# Design review: a minibinder for an actinomycete NAD(P)H-binding protein

A tryptophan on a helix is the landmark of this site, offering a broad ring for nonpolar contact and a ring NH for hydrogen bonding. The target that carries it is an NAD(P)H-binding protein from Actinomycetes, possibly a single domain of it, and the binder is a helical miniprotein of 63 residues. All structures and binding changes here are computed predictions, not measurements.

Target sequence: MSTVKFAVAGATGRLGRHVVDVLAERGHQVVSMSRATGVDIITGTGLADALAGVDVIIDVASWHASDQAAATEFFRTATGNLHEAGQRAGVGHLVAVSIIGADKATAGFVAAQQVHEEATLAGPLPARLLRAAQFHEFVDQILDWRQGDVAYVPALPTQLVACRTVAETLVDLATDADAPGRSAPDTPIPEVAGPRREVMAEAARLLGARRGVKVVEVDGAGMPDAEIAAAGAFLPSPHAKLAGPTFQEWLASRG

Starting binder: KKRKIHITKETKRLIHVKLIMNYGQFGDFDNEIFQRLIEILREDEDELEIDEELVEMIEKILA

Structure prediction before any mutation:
């Protein structure tokens, strides 16, 4: 089994923890890059030291800014810093996560992923992208945002995927010796989604029943991307990898 | 610096839906300002006195 040294940006976040676990389970060395570990990819603090001897960067850094413009600047700065420091350290390539529907979105964090994708592919390191569907774990977060015992959830068409499945797919993509960066117009960005089309409000109802949270289905009227979401913008393309448990299987496995 | 702001239950609902549609699945919301936003979404009171930074965040979300 080949040993490769990875650096994971966003290593302590929801997805990043699973990426670190998968890398360790496969016998790879892992450098965790997050503010909690003393690495700040915005300021560059600790970045050069963290990348010493690193072969591959996996970028799953999380978003914290309050609006689209701030999200855009975060991605531009963070992605630029990863590329620049990685080049100086002799990193071979970079793999970044994006979102299914990023190329169609006009507003918010999802639209800011367009800049993330562009910056990832434009930098000096060979780079690979993976677009992921919405996470099963995101449903917990939606219920945490509730007003009292009620969560207001849109009937969003989606194909939910486990964070663990996305992490496994990222590591597969990062270790594939034959995978180029995005190159030709007829080479689509890889996608990963769960095995079954689902509706966000219905997934929320299933989890809500377990947590004692009432779910009220709402439409997205007035939201910038409501029409494209309803038309399936967040559903995977025909070439997506479909993997991992359904929402119900994932929910049952939690105990 | 704190400001008085009026946020109806309907407006709180719109913020919640906006967060679902546009903001996020990728991170822990360990950001202090996001935690304050979640607390506001849970409150019954329409009249609130909150940090100006949070008012600005809410205004950007609703714009």
């Amino acid at each position: 089994m080949s040993t490769v040294k990875f650096a994971v940006a966003g290593a302590t976040g929801r997805l990043g923890r699973h990426v670190v676990d998968v890398l360790a389970e496969r016998g790879h060395q892992v450098v965790s890059m997050s503010r909690a570990t003393g690495v700040d990819i915005i300021t560059g603090t600790g970045l050069a030291d963290a990348l010493a001897g690193v072969d591959v960067i996996i970028d799953v850094a999380s978003w914290h800014a309050s609006d689209q413009a701030a999200a855009t600047e975060f991605f531009r700065t963070a992605t630029g810093n990863l590329h620049e420091a990685g080049q100086r350290a002799g990193v071979g390539h970079l793999v970044a996560v994006s979102i299914i529907g990023a190329d169609k979105a006009t507003a918010g964090f999802v639209a800011a992923q367009q800049v993330h994708e562009e910056a990832t592919l434009a930098g000096p390191l060979p780079a690979r992208l993976l677009r992921a569907a919405q996470f099963h774990e995101f449903v917990d977060q939606i219920l945490d945002w509730r007003q009292g015992d009620v969560a207001y959830v849109p009937a969003l068409p989606t194909q939910l995927v486990a964070c663990r499945t996305v992490a496994e797919t990222l590591v597969d993509l990062a270790t594939d010796a034959d995978a180029p960066g995005r190159s030709a117009p007829d080479t689509p960005i890889p996608e990963v989604a769960g095995p079954r089309r689902e509706v966000m409000a219905e997934a929320a109802r299933l989890l809500g029943a377990r947590r004692g949270v009432k779910v009220v289905e709402v439409d997205g009227a007035g939201m910038p991307d409501a029409e494209i979401a309803a038309a399936g913008a967040f559903l995977p393309s025909p070439h997506a990898k479909l993997a991992g448990p359904t929402f119900q299987e994932w929910l049952a496995s939690r105990g | 610096k704190k400001r008085k702001i009026h946020i109806t239950k309907e407006t709180k609902r719109l913020i919640h839906v906006k967060l679902i549609m546009n903001y996020g699945q990728f991170g822990d919301f360990d950001n202090e300002i996001f935690q304050r936003l979640i607390e506001i979404l849970r409150e019954d009171e329409d009249e609130l006195e909150i940090d100006e930074e949070l008012v600005e965040m809410i205004e950007k979300i609703l714009a």

At the outset, binder H16, L19 and I20 in the first helix, F29 in the following loop and I38 in the second helix surround target W145. The loop also sets binder Q25 and F26 against target F135, while the third helix reaches target S66 and D67.

## Trial 1: positions 18 and 57

With K to R at position 18 and M to E at position 57, the binder is predicted to grip the target about the same. Binder R18 keeps the lysine's contact with target M223 and adds P224. Binder E57 hydrogen bonds to target S66, where methionine simply rests against it. The new contacts bring no net gain, and neither replacement is kept.

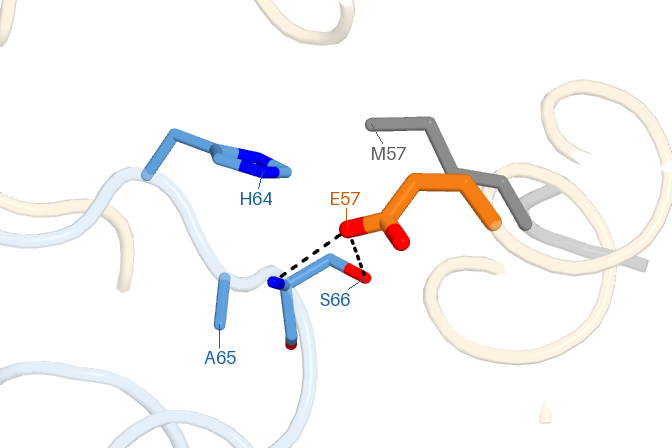
M to E at binder position 57, with the old side chain gray, the new one orange and target H64, A65 and S66 blue. Here and below, any dashes link polar atoms that lie close in one sampled model; some don't hold up in repeat predictions, and the text doesn't count them.

## Trial 2: position 29

F to V at position 29 versus the best design so far is a predicted tie. The phenylalanine touches target Q141 and W145, whereas the shorter valine reaches only Q141. Elsewhere, binder V17 meets target M223. The ring's contact with W145 seems dispensable in this setting, but F29 stays.

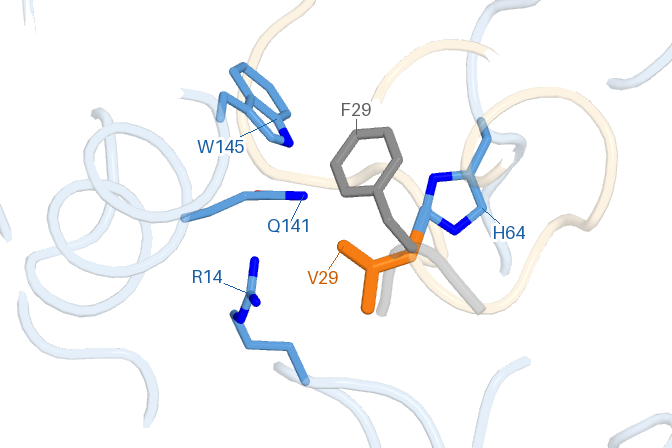
F to V at binder position 29, with target R14, H64, Q141 and W145.

## Trial 3: positions 13 and 26

I'd call R to D at position 13 with F to V at position 26 a loser for predicted binding. Beforehand, binder R13 lies against target Y152, and binder F26 sits among target V97, I99, F109 and F135. The variant cannot be placed reliably on the target. Valine may be too short for that hydrophobic pocket, though the charge reversal could also contribute. Both replacements are dropped.

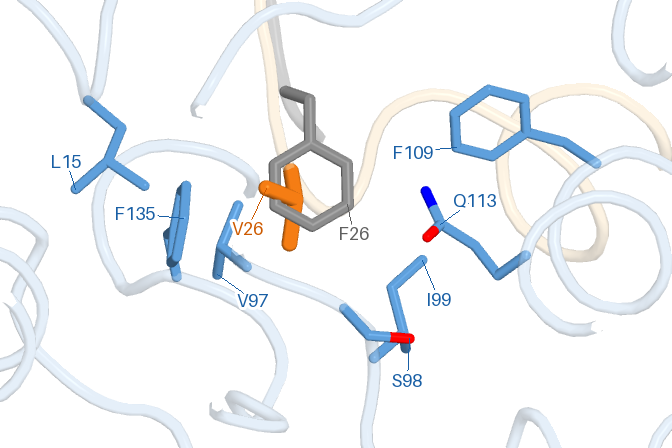
F to V at binder position 26, with target V97, I99, F109 and F135.

## Trial 4: positions 22 and 42

So, N to T at position 22 and R to Q at position 42 versus the best design so far: they are expected to bind about the same. Binder N22 makes backbone hydrogen bonds with target F109 and V110; threonine keeps the F109 bond and touches target P224. Binder Q42 retains arginine's bond to the backbone of target D144 and removes a positive charge near target R146. The effects may be small or may cancel, and neither replacement is kept.

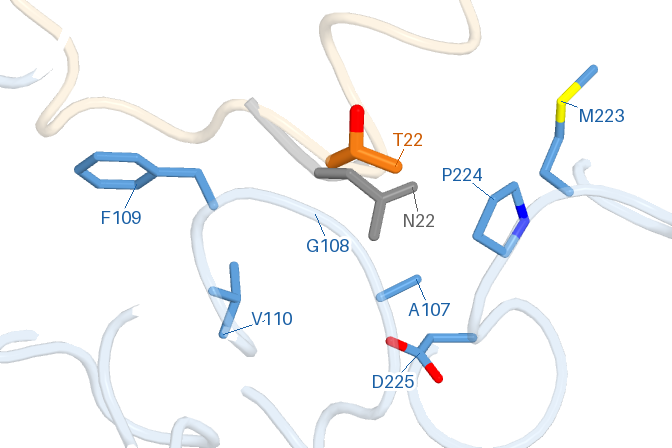
N to T at binder position 22, with target F109, V110 and P224.

## Trial 5: positions 25 and 26

With Q to S at position 25 and F to L at position 26, the modelled binder grips the target better. Binder S25 gives up glutamine's bond to the backbone of target A133, keeps the one to F135, and gains hydrogen bonds to Q134 and, through its own backbone, R14. Binder L26 stays against target V97, I99 and F135, trades F109 for S98, and bonds through its backbone to S62.

Smaller side chains may let the loop settle where its backbone finds partners, although neither replacement can be credited alone. Both are carried forward.

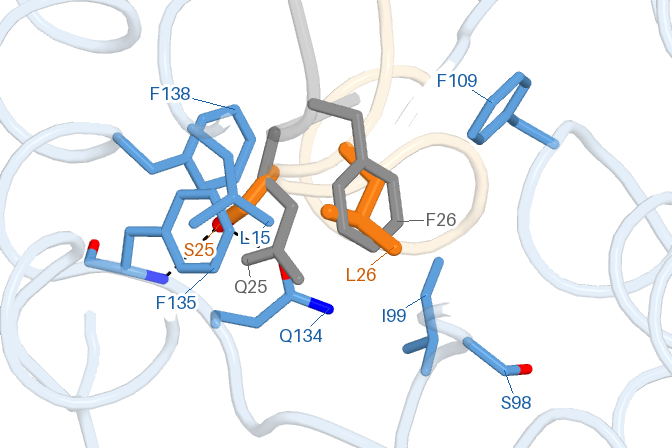
Q to S at binder position 25 and F to L at position 26, with target S98, I99, Q134, F135 and F138.

## Trial 6: positions 23 and 26

Y to F at position 23 and L to F at position 26 versus the best design so far: a large predicted advantage to the existing design. There, binder Y23 lies against target A65, S66, G108 and F109, and binder L26 occupies the hydrophobic pocket. The variant has no dependable bound arrangement and is discarded. The tyrosine hydroxyl may matter, or phenylalanine at 26, which fits beside the original Q25, may fit poorly beside S25.

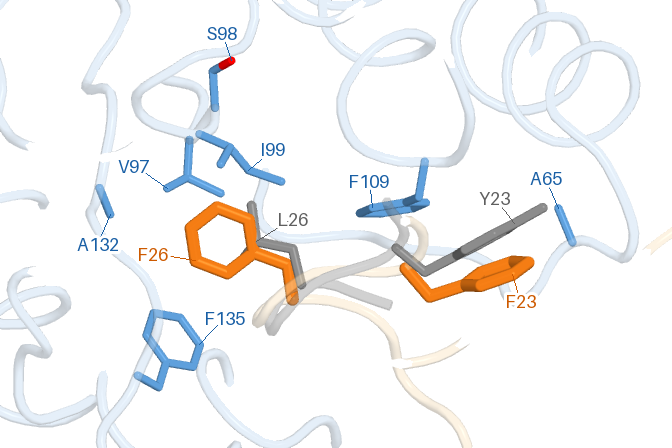
Y to F at binder position 23 and L to F at position 26, with target A65, V97, I99, F109 and F135.

## Trial 7: positions 18 and 19

I'd call K to M at position 18 with L to V at position 19 a heavy loser for computed binding. Binder K18 originally touches target M223 and binder L19 touches target W145; the variant's placement is too uncertain to give new contacts. Valine is shorter than leucine and less suited to a helix, which could disturb the packing at W145, but losing the lysine's charge may matter too. Neither is kept.

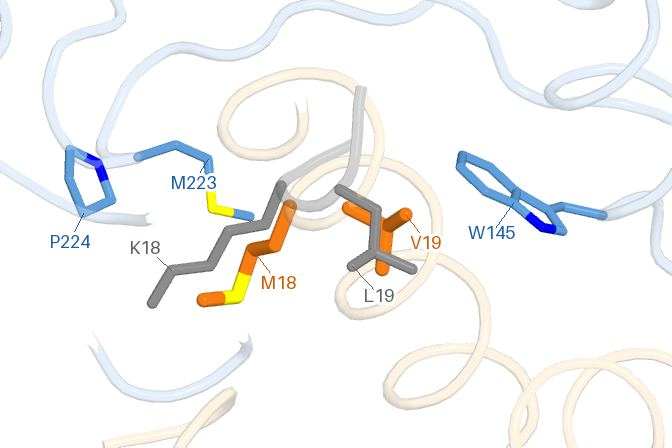
K to M at binder position 18 and L to V at position 19, with target W145, M223 and P224.

## Trial 8: positions 21 and 38

So, M to S at position 21 and I to V at position 38 versus the best design so far: the variant is predicted to bind far more weakly. Binder M21 spans target P154, M223 and A226, while binder I38 leans on target W145. With both shortened, no trustworthy complex emerges, and the pair is dropped. Serine plausibly cannot cover methionine's nonpolar patch, though the trial does not separate the replacements.

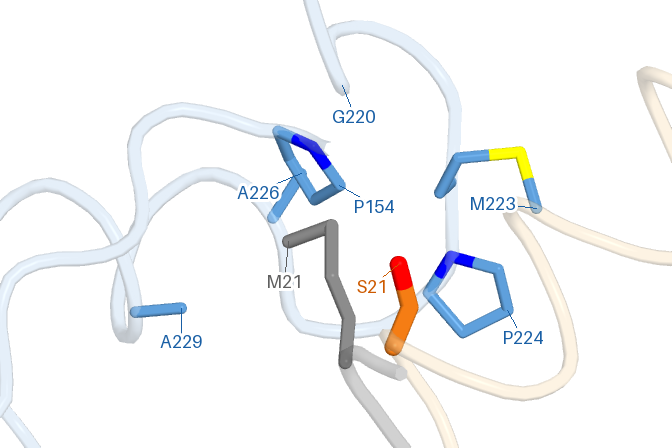
M to S at binder position 21, with target P154, G220, M223 and A226.

## Trial 9: position 38

With I to N at position 38, the binder is expected to grip the target better. Isoleucine makes a nonpolar contact with target W145, and asparagine makes a hydrogen bond to it instead. Among other shifts, binder F34 meets target H64, and binder Y23 bonds to the backbone of target S66 while leaving A65 and G108. This lone replacement suggests that a polar neighbor suits this side of the tryptophan. N38 is carried forward.

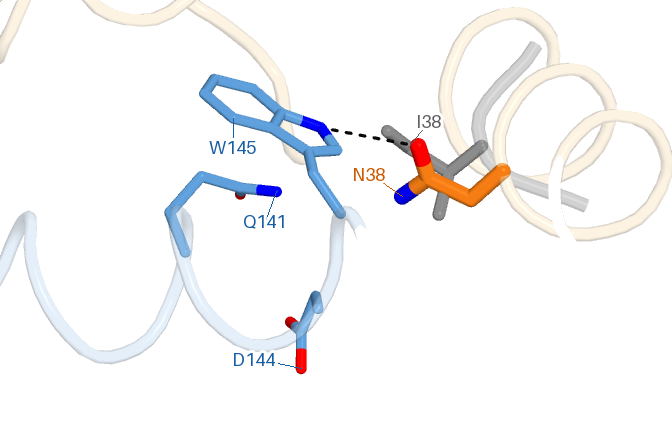
I to N at binder position 38, with target Q141, D144 and W145.

## Trial 10: positions 29 and 42

F to Y at position 29 and R to Q at position 42 versus the best design so far: predicted advantage to the variant. Binder Y29 adds target F138 to the existing Q141 and W145 contacts. Binder Q42 keeps the bond to the backbone of target D144 without holding a like charge beside target R146, and binder N38 switches its bond from W145 to that same backbone.

Better packing and less repulsion are both plausible. Q42 brings no gain alongside T22 in trial 4, so the credit remains unsettled. Both replacements are kept.

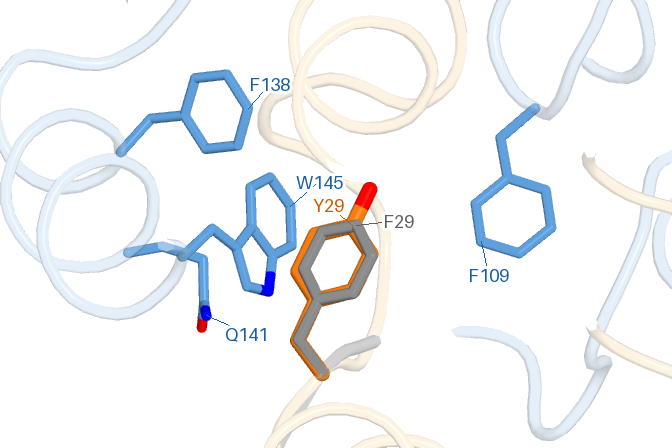
F to Y at binder position 29, with target F109, F138, Q141 and W145.

## Trial 11: position 13

I'd call R to M at position 13 neutral for predicted binding. Either side chain lies against target Y152, which suggests that a long side chain can serve here without a positive charge. Binder R13 stays.

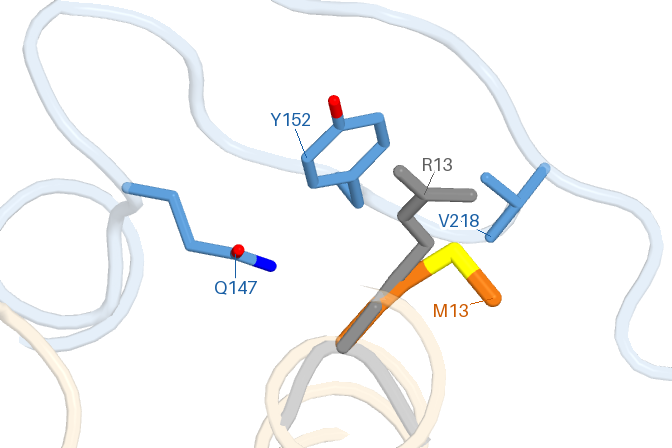
R to M at binder position 13, with target Q147, Y152 and V218.

## Trial 12: positions 19 and 23

So, L to S at position 19 and Y to T at position 23 versus the best design so far: the variant's modelled binding is far weaker. Binder S19 still touches target W145, but offers much less nonpolar surface than leucine. Binder T23 meets target A65 in place of the tyrosine's G108 and F109, and neighboring binder N22 loses its bonds to the backbones of target V110 and P224. Reduced packing at either position could be responsible. Both replacements are dropped.

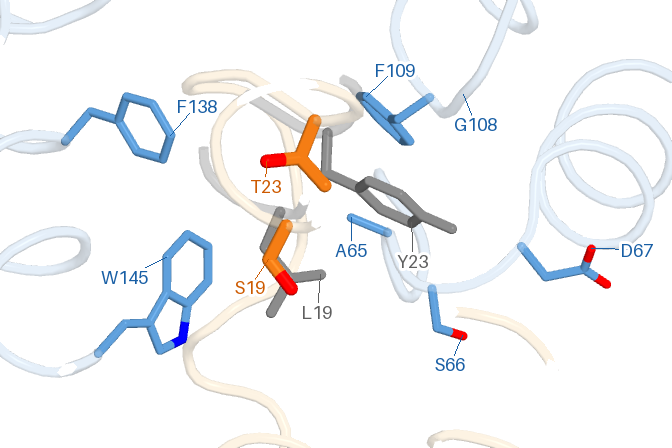
L to S at binder position 19 and Y to T at position 23, with target A65, G108, F109 and W145.

## Trial 13: position 38

With N to T at position 38, the binder's computed grip is about the same. Asparagine at this stage bonds to the backbone of target D144; threonine touches D144 and W145 and hydrogen bonds to the latter. The position appears to accept a small polar side chain with either bonding partner. N38 stays.

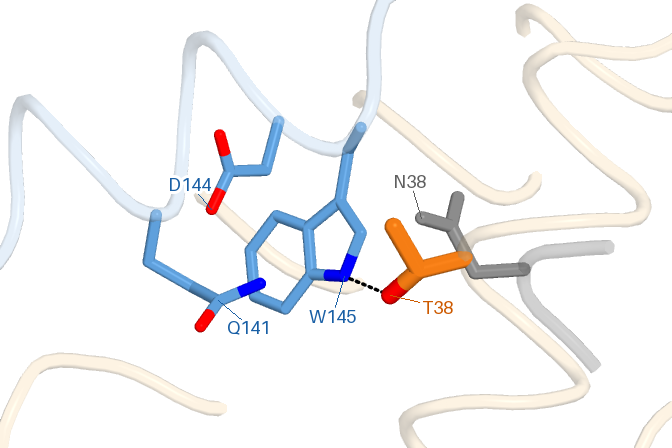
N to T at binder position 38, with target Q141, D144 and W145.

## Trial 14: positions 16 and 40

H to S at position 16 and I to V at position 40 versus the best design so far: the predicted advantage goes to the variant. Binder H16 rests against target W145 and R146, whereas serine keeps the W145 contact and bonds to its backbone. Position 40 has no consistent target contact before or after. Elsewhere, binder K12 reaches target Q147, binder D28 gains contacts with target S62 and W63, and binder N38 loses its bond to target D144.

The serine's bond is the more direct explanation, but an effect of V40 on the binder's fold cannot be excluded. Both are carried forward.

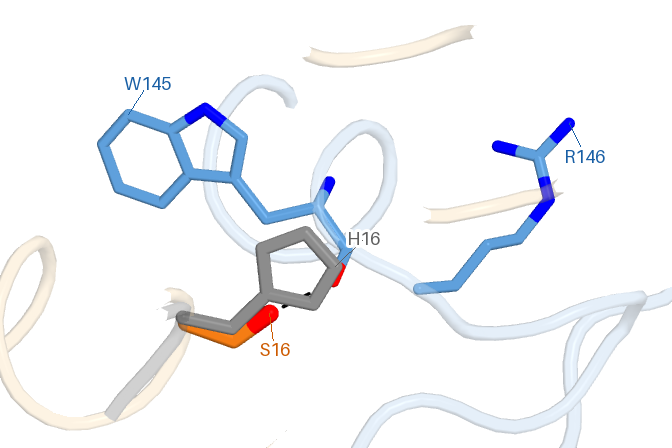
H to S at binder position 16, with target W145 and R146.

## Trial 15: positions 19 and 28

I'd call L to M at position 19 with D to L at position 28 a loser for modelled binding. Binder M19 touches target W145, as leucine does. Binder L28 keeps aspartate's backbone bond with target W63 and adds contact with H64, but loses the backbone bond to S62. The salt bridge from binder D30 to target R14 also disappears. A disturbed polar network in the loop may explain the decline, though methionine may share the blame. Neither is kept.

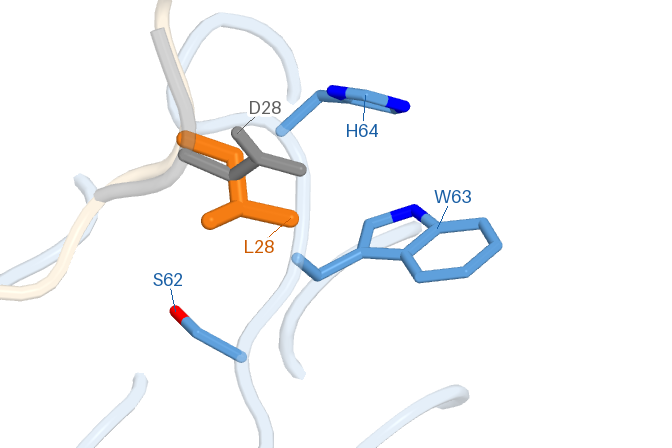
D to L at binder position 28, with target S62, W63 and H64.

## The resulting design

The best design overall comes from trial 14. It carries S16, S25, L26, Y29, N38, V40 and Q42, and is predicted to bind far better than the start, with a confidently modelled interface.

Final binder: KKRKIHITKETKRLISVKLIMNYGSLGDYDNEIFQRLNEVLQEDEDELEIDEELVEMIEKILA

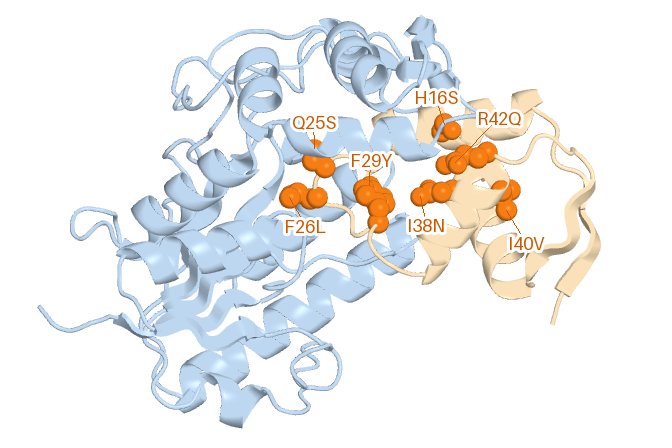
The whole final complex, with the target pale blue, the binder pale orange and side chains that differ from the start as orange spheres.

## What this target wants from a binder

Around target W145, the predictions favor nonpolar packing with polar edges. Binder L19, I20, Y29, F34 and L41 supply the packing in the final complex, although valine is tolerated at 29 early on. Binder S16 bonds to the tryptophan's backbone, position 38 favors a small polar residue such as asparagine or threonine, and neutral Q42 sits beside target R146. Only the gain at 38 is traced to a single replacement.

In the binder's loop, the predictions favor a small S25 paired with L26 in the hydrophobic pocket at target V97, I99 and F135, supported by binder D28 at target S62 and W63 and binder D30 at target R14. In the first helix, they favor keeping a long nonpolar M21 against target P154 and M223, and Y23 against target G108 and F109.

The predictions argue against shrinking binder positions 19, 21 or 23, placing valine at 26, or making 28 hydrophobic. Each of those warnings comes from a paired replacement, so the partner may be partly or wholly responsible.